Scientist: The target is an archaeal protein of the 6-pyruvoyl tetrahydropterin synthase family: MIGYIRIDGWKAGIKFSAAHIIPEYEKCGRLHGHSYAIHAKVYGNPNEKGIIMDFIHLKNSLKEIAEELDHKILIPEKHKSVKVKKIDDYVELINNGKRYLFPKEDCAFLPVSSTSAESLAHYIADRLACKINEKNITEIEIGLDEGQGQGAWVKRRIEQ

The starting design is a 63-residue minibinder: GDDDDDGDYDYMVVILLDIDEDNGLEKALKKFKKAQKAARKFIKKMFGEENAKIKFIVIVFLN

The predicted pose of the binder on its target:
């Protein structure tokens, strides 16, 4: 019998606050901040104890991911037009001729081409998939809300 | 106001601050001034610009 367990990130406290630059804005790109919540669904067959996955293990895995992103400037290292250089204790980001300087310690460097909710949700799904060792799990879904009432959802198959 | 002026600057420096009830505004301002000084020092060192026009952007995270 295939079912799923879920975590509501707002209610479970799986949240982070982060900022990013939206490179596609016309003039100079604007630095934007969001309060994010991570939601999850984990699909599988119950194991011999009738459990798909331990809720504590799932919550802790999601909290670890959120902590990596919390109070950070999210840097998309694979973005096609944004130029990123790490120089001593600073990160230089050049977009549309504008030069930004961020303290390096305040950045989260992500192997993504975009910091859209969809791309971040995919990244988070990949990170959660790496933390899942349970053989009865077949698929996960990650929802990433940017404030309440709106977000992106992605699906990720778990290869055994 | 003047915060919306995107125009005439050489560098945009972003400073992150946390403001808690325990930390207070005074501690946050001290951290801000320290970060400003460090950024000016870095720009002078790395780019050789003594009088660079710098726009500081402060992001405050609330806990």
């Amino acid at each position: 019998m295939i079912g799923y367990i879920r975590i509501d990130g707002w209610k479970a406290g799986i949240k982070f606050s982060a900022a990013h630059i939206i490179p596609e804005y016309e003039k100079c790109g604007r630095l934007h901040g969001h309060s994010y919540a991570i939601h999850a669904k984990v699909y599988g067959n119950p194991n011999e104890k009738g459990i798909i996955m331990d809720f504590i293990h799932l919550k802790n895995s999601l909290k670890e991911i959120a902590e990596e992103l919390d109070h950070k400037i999210l840097i998309p290292e694979k973005h096609k037009s944004v130029k990123v250089k790490k120089i001593d204790d600073y990160v230089e980001l050049i977009n549309n001729g504008k030069r930004y300087l961020f303290p390096k310690e305040d950045c989260a460097f992500l192997p993504v081409s975009s910091t859209s909710a969809e791309s971040l949700a995919h990244y988070i799904a990949d990170r959660l998939a790496c933390k899942i060792n349970e053989k009865n799990i077949t698929e996960i879904e990650i929802g990433l809300d940017e404030g309440q009432g709106q977000g992106a959802w992605v699906k990720r198959r778990i290869e055994q | 106001g003047d915060d919306d002026d995107d125009g005439d600057y050489d560098y945009m420096v972003v400073i992150l601050l946390d403001i808690d009830e325990d930390n207070g505004l005074e501690k946050a301002l001290k951290k801000f001034k320290k970060a400003q000084k460090a950024a000016r020092k870095f720009i002078k060192k790395m780019f050789g610009e003594e009088n660079a026009k710098i726009k500081f952007i402060v992001i405050v995270f609330l806990n």

Where do they meet?

Colleague: The binder's first strand pairs, backbone to backbone, with the target strand carrying R99 and L101. Its first helix lies against target I87, D88 and Y90, and its second strand reaches target L31, S17, A18 and H71. All structures and binding effects here are computed predictions, not laboratory measurements.

Scientist: Call the best design so far the reference, and build each variant on it. Does the binder lose or gain affinity with M12R?

Colleague: It gains a great deal of predicted affinity and becomes the reference. Like methionine, arginine at this first-strand position touches target Y100 and makes backbone hydrogen bonds with R99 and L101. It also lies against target K98. The extra packing may help, but both side chains are positive, so the contacts hardly explain so large a gain.

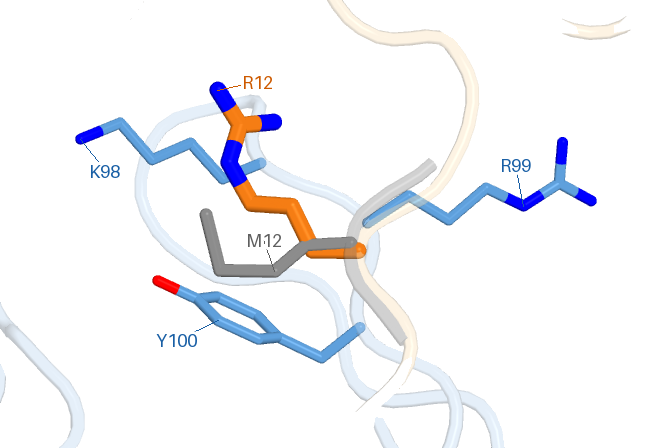
M12R beside target K98, R99 and Y100, with the old side chain gray, the new one orange and target residues blue. Only one of the repeated predictions is pictured each time, with dashes for its possible hydrogen bonds; some don't hold up in repeat predictions, and the text doesn't count them.

Scientist: Give me a call on R12E+V13Y: keep, cut, or indifferent?

Colleague: Cut; predicted binding is far worse. R12 lay against target K98 and Y100, and V13 against L101, but now the binder cannot be placed reliably. Either the charge reversal or the bulky tyrosine could upset the strand pairing.

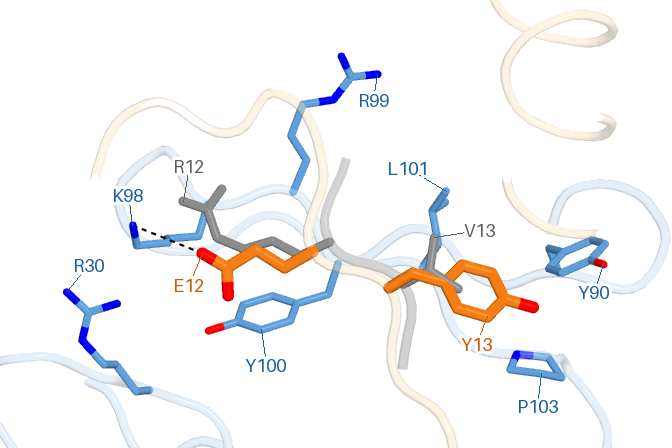
R12E+V13Y, with target residues including K98, Y100 and L101.

Scientist: Is binding gained or reduced with I57L?

Colleague: Neither; it's predicted to be about unchanged. On the second strand, isoleucine only grazes target L31 and Y100, while leucine settles against Y100. That shift brings no evident benefit, so I57 stays.

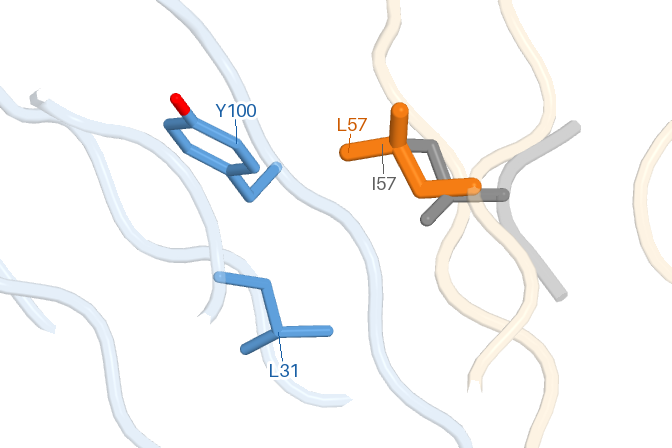
I57L near target L31 and Y100.

Scientist: Does F61L push affinity up or down?

Colleague: Neither direction, by the prediction. Leucine covers the same target residues as the second-strand phenylalanine: S17, A18 and H71. Binder A39, I59 and L62 add contacts with target Y90, A19 and S17, respectively, without a net gain. The ring seems dispensable, though the reference retains it.

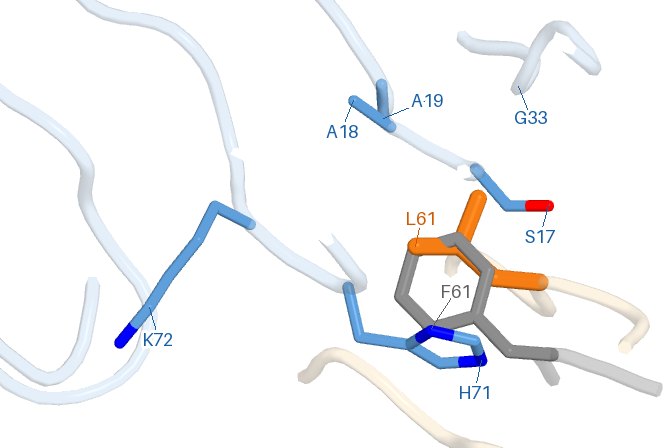
F61L, with target residues including S17, A18 and H71.

Scientist: Does Y11F+R12K reduce binding to the target?

Colleague: No, modelled binding holds, and the reference stays. Phenylalanine rests on target R99 and L101 as tyrosine did, suggesting that the hydroxyl matters little. Lysine loses the contact with target K98 but preserves the Y100 contact, the strand pairing and the positive charge. Charge may therefore count for more at position 12 than touching K98.

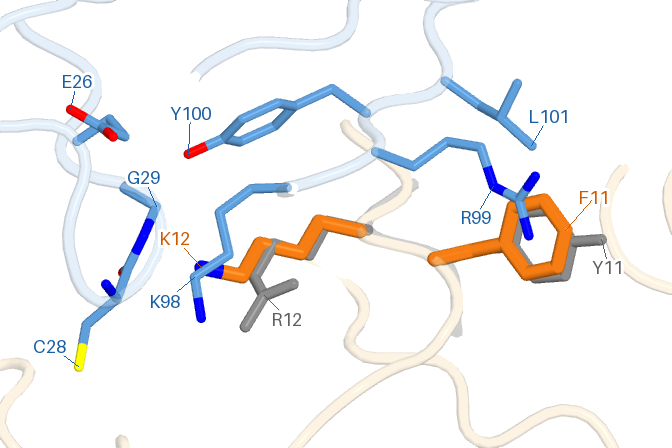
Y11F+R12K, with target residues including K98, R99, Y100 and L101.

Scientist: Does the R12M+L16H variant lose or gain affinity?

Colleague: It loses heavily in the prediction. Methionine retains arginine's contacts here. Farther along the first strand, histidine gives up leucine's packing against target I73 and hydrogen-bonds to D106, while binder D18 loses its bond to target H71. Undoing M12R could account for the drop, so histidine's share is unclear.

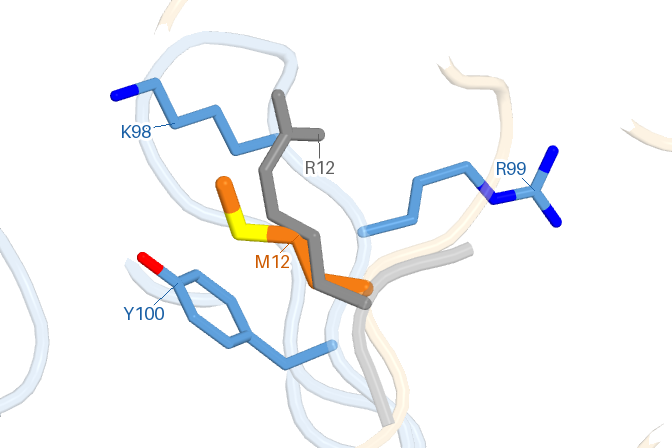
R12M beside target K98, R99 and Y100.

Scientist: Keep, cut, or indifferent on D18G?

Colleague: Indifferent; computed binding is flat, and D18 stays. Glycine removes this first-strand residue's hydrogen bond to target H71 and offers no lasting contact instead. That bond seems worth little, perhaps because water competes for both partners.

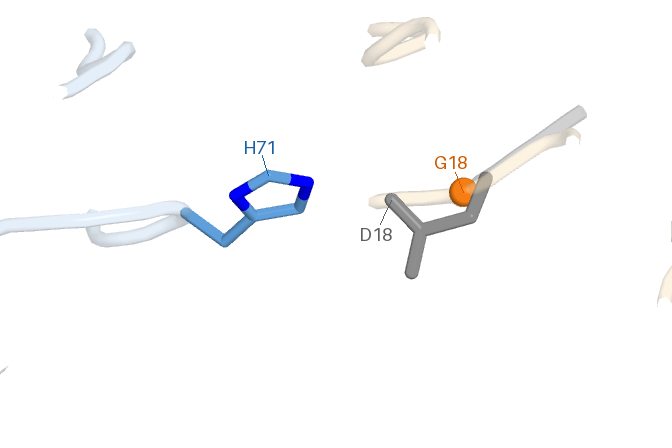
D18G near target H71.

Scientist: Is binding gained or reduced with F42Y?

Colleague: Reduced, the prediction says. From the helix, phenylalanine nestles among target I87, Y90 and L101. Tyrosine hydrogen-bonds to the I87 backbone but remains packed only against Y90. Accommodating the hydroxyl probably costs more in hydrophobic contact than the bond repays.

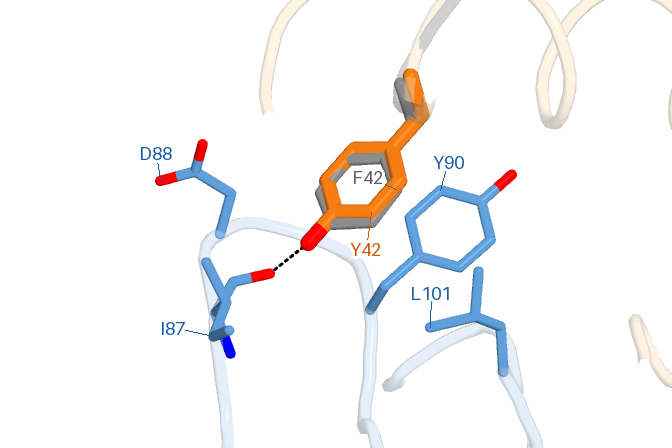
F42Y among target I87, D88, Y90 and L101.

Scientist: Which way does A38F+M46K push affinity?

Colleague: Neither way, as modelled, so it isn't adopted. Both helix positions had only glancing contacts. Now F38 leans on target Y90 and K46 forms a salt bridge with target D88, but binder A39 loses its backbone hydrogen bond to Y90. The gains and the loss may cancel.

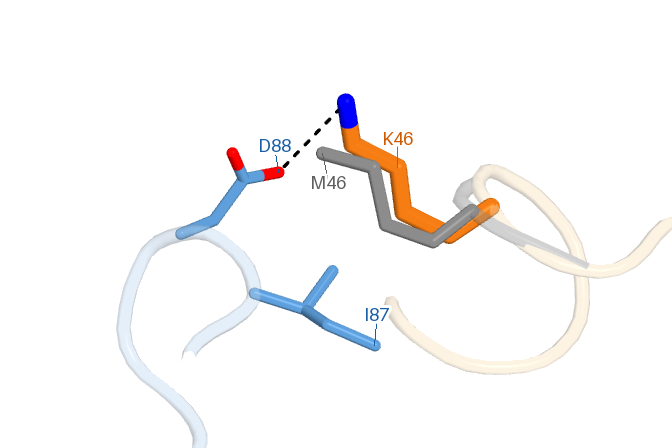
M46K near target I87 and D88.

Scientist: Does R12I+K45H reduce binding?

Colleague: Yes, it reduces predicted binding. Isoleucine preserves the strand pairing and the contacts with target K98 and Y100. On the helix, K45 only brushed target D88, and histidine finds no stable partner. Each replacement removes a positive charge, which may matter, but their effects can't be separated.

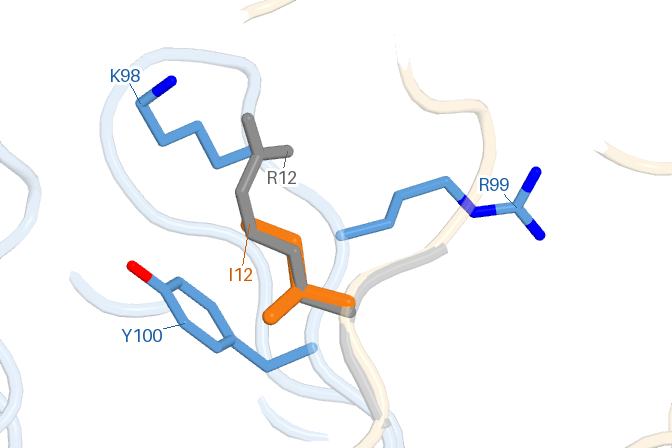
R12I beside target K98, R99 and Y100.

Scientist: Is affinity lost or gained in the Y11H+R12F variant?

Colleague: Lost, by a wide computed margin. Histidine scarcely reaches target R99 and L101, where tyrosine sat snugly. Phenylalanine keeps arginine's contacts but lacks its charge. Poorer packing at 11 and a neutral residue at 12 could both contribute.

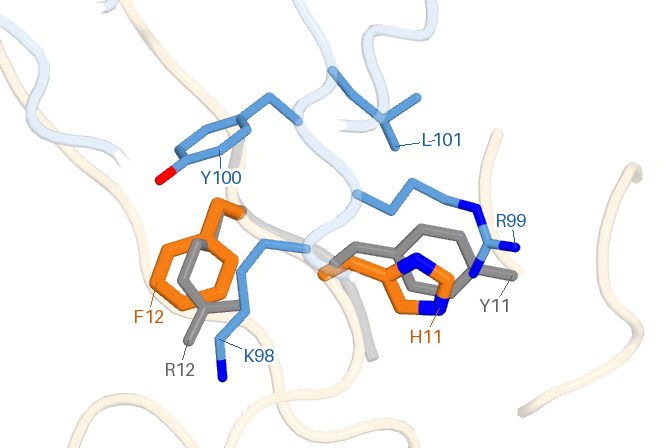
Y11H+R12F along target K98, R99, Y100 and L101.

Scientist: What's your call on Y11F+L16Y?

Colleague: Cut; binding is expected to worsen. F11 still covers target R99 and L101. Y16 extends leucine's contacts with target I73 and D106 to H71 and K72, and hydrogen-bonds to the K72 and I73 backbone, while binder F61 comes off target A18. Since Y11F was tolerated alongside R12K, I suspect the larger residue at 16, despite its added contacts.

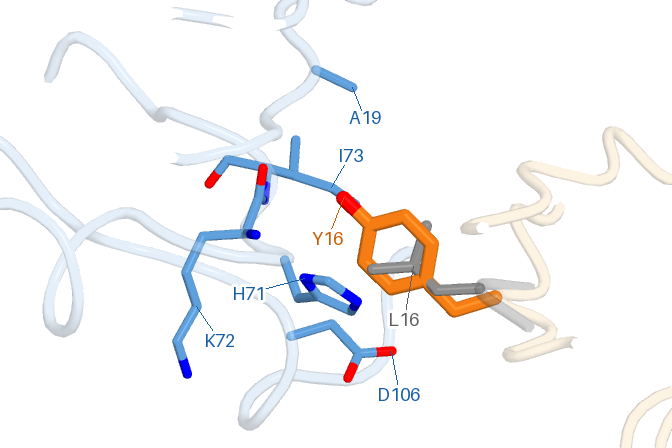
L16Y among target A19, H71, K72, I73 and D106.

Scientist: Is binding gained or reduced with Y11N?

Colleague: Reduced, as predicted here. Asparagine hydrogen-bonds to target R99 but gives up the ring's packing against R99 and L101. New contacts from binder Y9 to target I94, G97 and R99 don't make up the difference. This single replacement suggests that position 11 needs a broad packing surface.

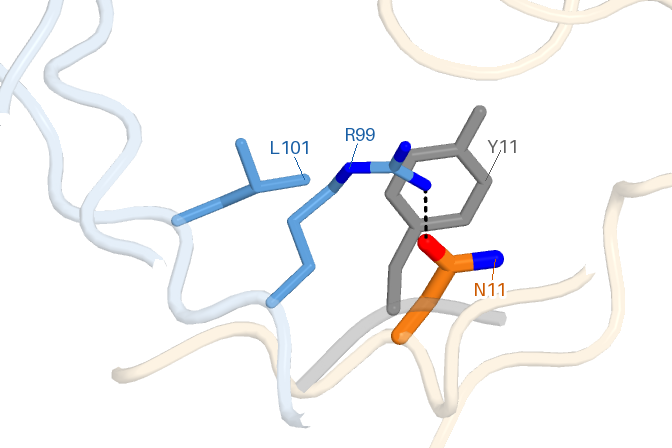
Y11N beside target R99 and L101.

Scientist: Does D6Y move affinity up or down?

Colleague: Neither, it seems from the prediction, so D6 stays. This loop position makes no persistent contact with the target as aspartate or as tyrosine, which probably explains the indifference.

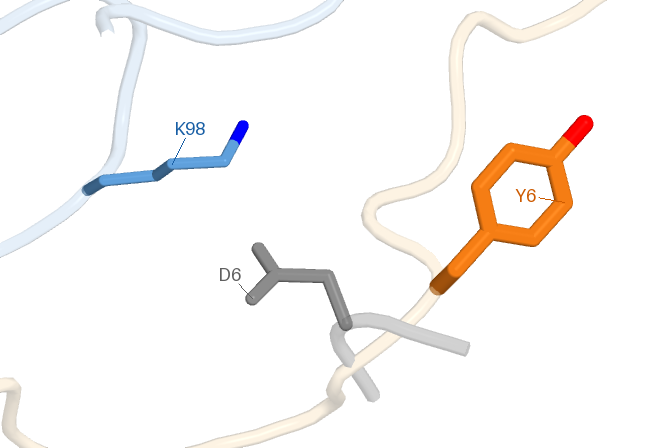
D6Y, shown with target K98.

Scientist: Does Y11D reduce binding?

Colleague: Yes, modelled binding falls sharply. Aspartate forms a salt bridge with target R99, and binder A39 gains packing against target Y90, but the ring's contact with R99 and L101 is gone. An ion pair seems a poor substitute, perhaps especially with the charge so near the target's nonpolar L101.

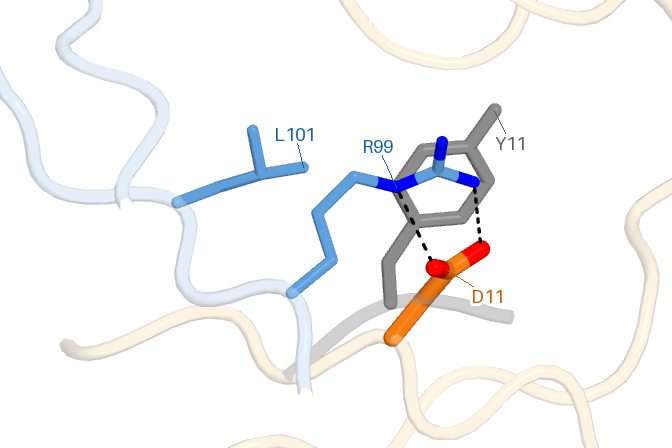
Y11D beside target R99 and L101.

Scientist: Does R12F+L16F lose or gain affinity?

Colleague: It loses predicted affinity, although both rings touch more of the target. F12 adds target C28, and F16 adds target H71 and K72. Binder F61 again loses target A18, as it did with tyrosine at 16. A large ring there may crowd the second strand, though the missing charge at 12 could also be responsible.

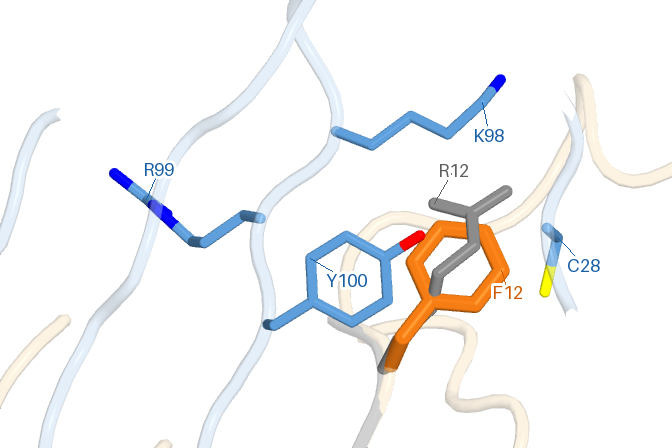
R12F among target C28, K98, R99 and Y100.

Scientist: And V14Y: keep, cut, or indifferent?

Colleague: Cut; computed binding is much worse, and no dependable bound arrangement emerges. Valine fits against target L31, I73 and F102 while its backbone pairs with L101. Tyrosine is probably too large for that spot in the middle of the first strand.

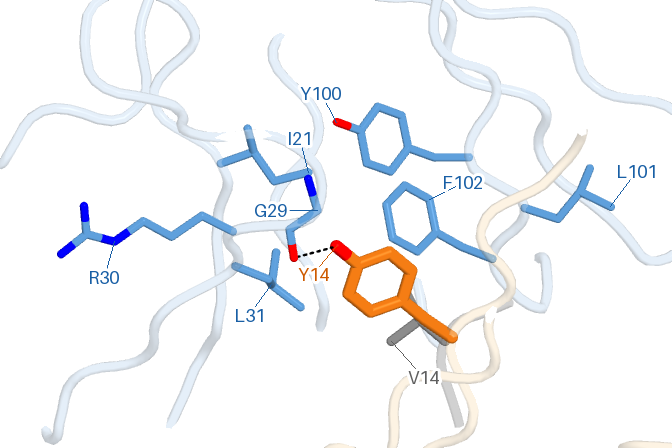
V14Y, with target residues including L31, L101 and F102.

Scientist: Is binding gained or reduced with D18F+L62K?

Colleague: Gained in the prediction, and this becomes the reference. F18 lays a ring against target H71 in place of aspartate's hydrogen bond, while position 62, on the second strand, has no lasting contact before or after. Binder F61 trades target H71 for A19 and G33, binder A39 gains packing against target Y90, and binder L16 leaves target D106. The contacts point toward F18, but no variant isolates it, and the pair also makes the binder less negative.

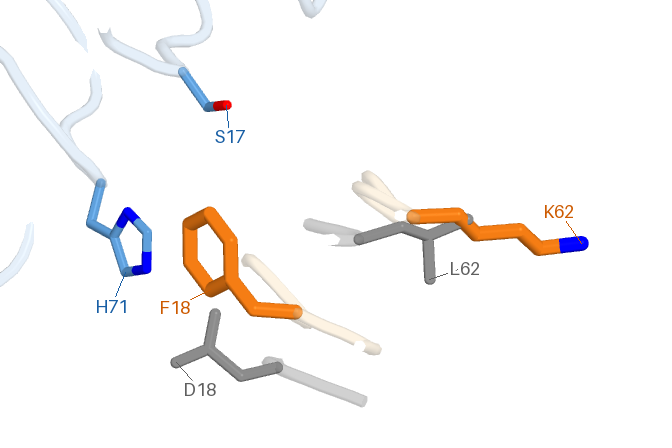
D18F+L62K, shown with target S17 and H71.

Scientist: Does A38W+I57V push affinity up or down?

Colleague: Far down, as modelled. Tryptophan presses against target Y90, which alanine only skimmed, and binder A39 loses its own packing there. The shorter valine gives up isoleucine's contact with target Y100 and merely grazes L31. Crowding at the helix, a gap under the second strand, or both could be the cause.

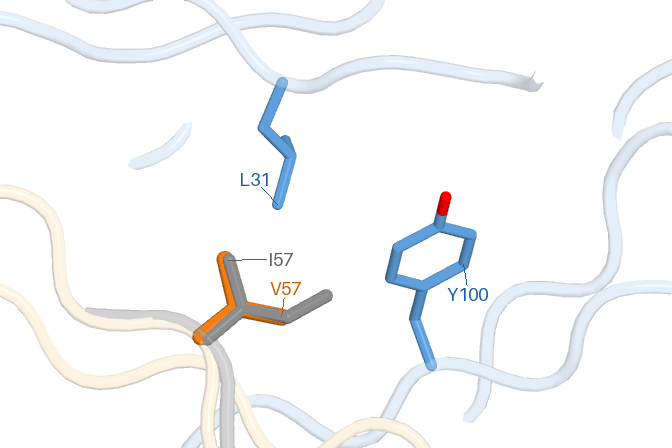
I57V near target L31 and Y100.

Scientist: Which design comes out best overall?

Colleague: The one carrying M12R+D18F+L62K, with a confidently modelled interface and far better predicted binding than the start: GDDDDDGDYDYRVVILLFIDEDNGLEKALKKFKKAQKAARKFIKKMFGEENAKIKFIVIVFKN

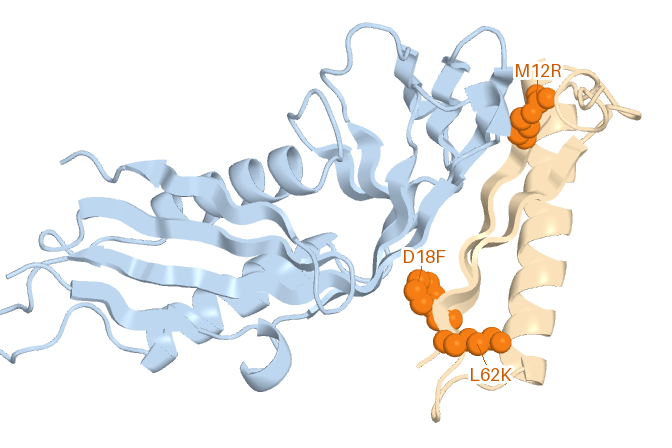
The final complex, with the target pale blue, the binder pale orange and the side chains changed by M12R+D18F+L62K as orange spheres.

Scientist: So what does this target want from a binder?

Colleague: The predictions favor a strand paired with target R99 and L101. On that strand, they favor tyrosine or probably phenylalanine at 11, and a long, positive side chain at 12, with arginine best supported. Position 14 suits a compact valine against target L31 and F102, and 16 suits leucine against target I73. Phenylalanine at 18, against target H71, is favored together with lysine at 62.

Around that strand, they favor phenylalanine at 42 against target I87, Y90 and L101, with binder A39 close to Y90. Hydrophobic residues at 57, 59 and 61 cover the target from Y100 and L31 across to S17, and leucine is tolerated at 57 or 61.

They argue against small polar or acidic residues at 11 and tyrosine at 14 or 42. Less certainly, because the replacements came in pairs, they disfavor rings at 16, and tryptophan at 38 combined with valine at 57. A new hydrogen bond or salt bridge is not predicted to pay here when it costs existing hydrophobic packing.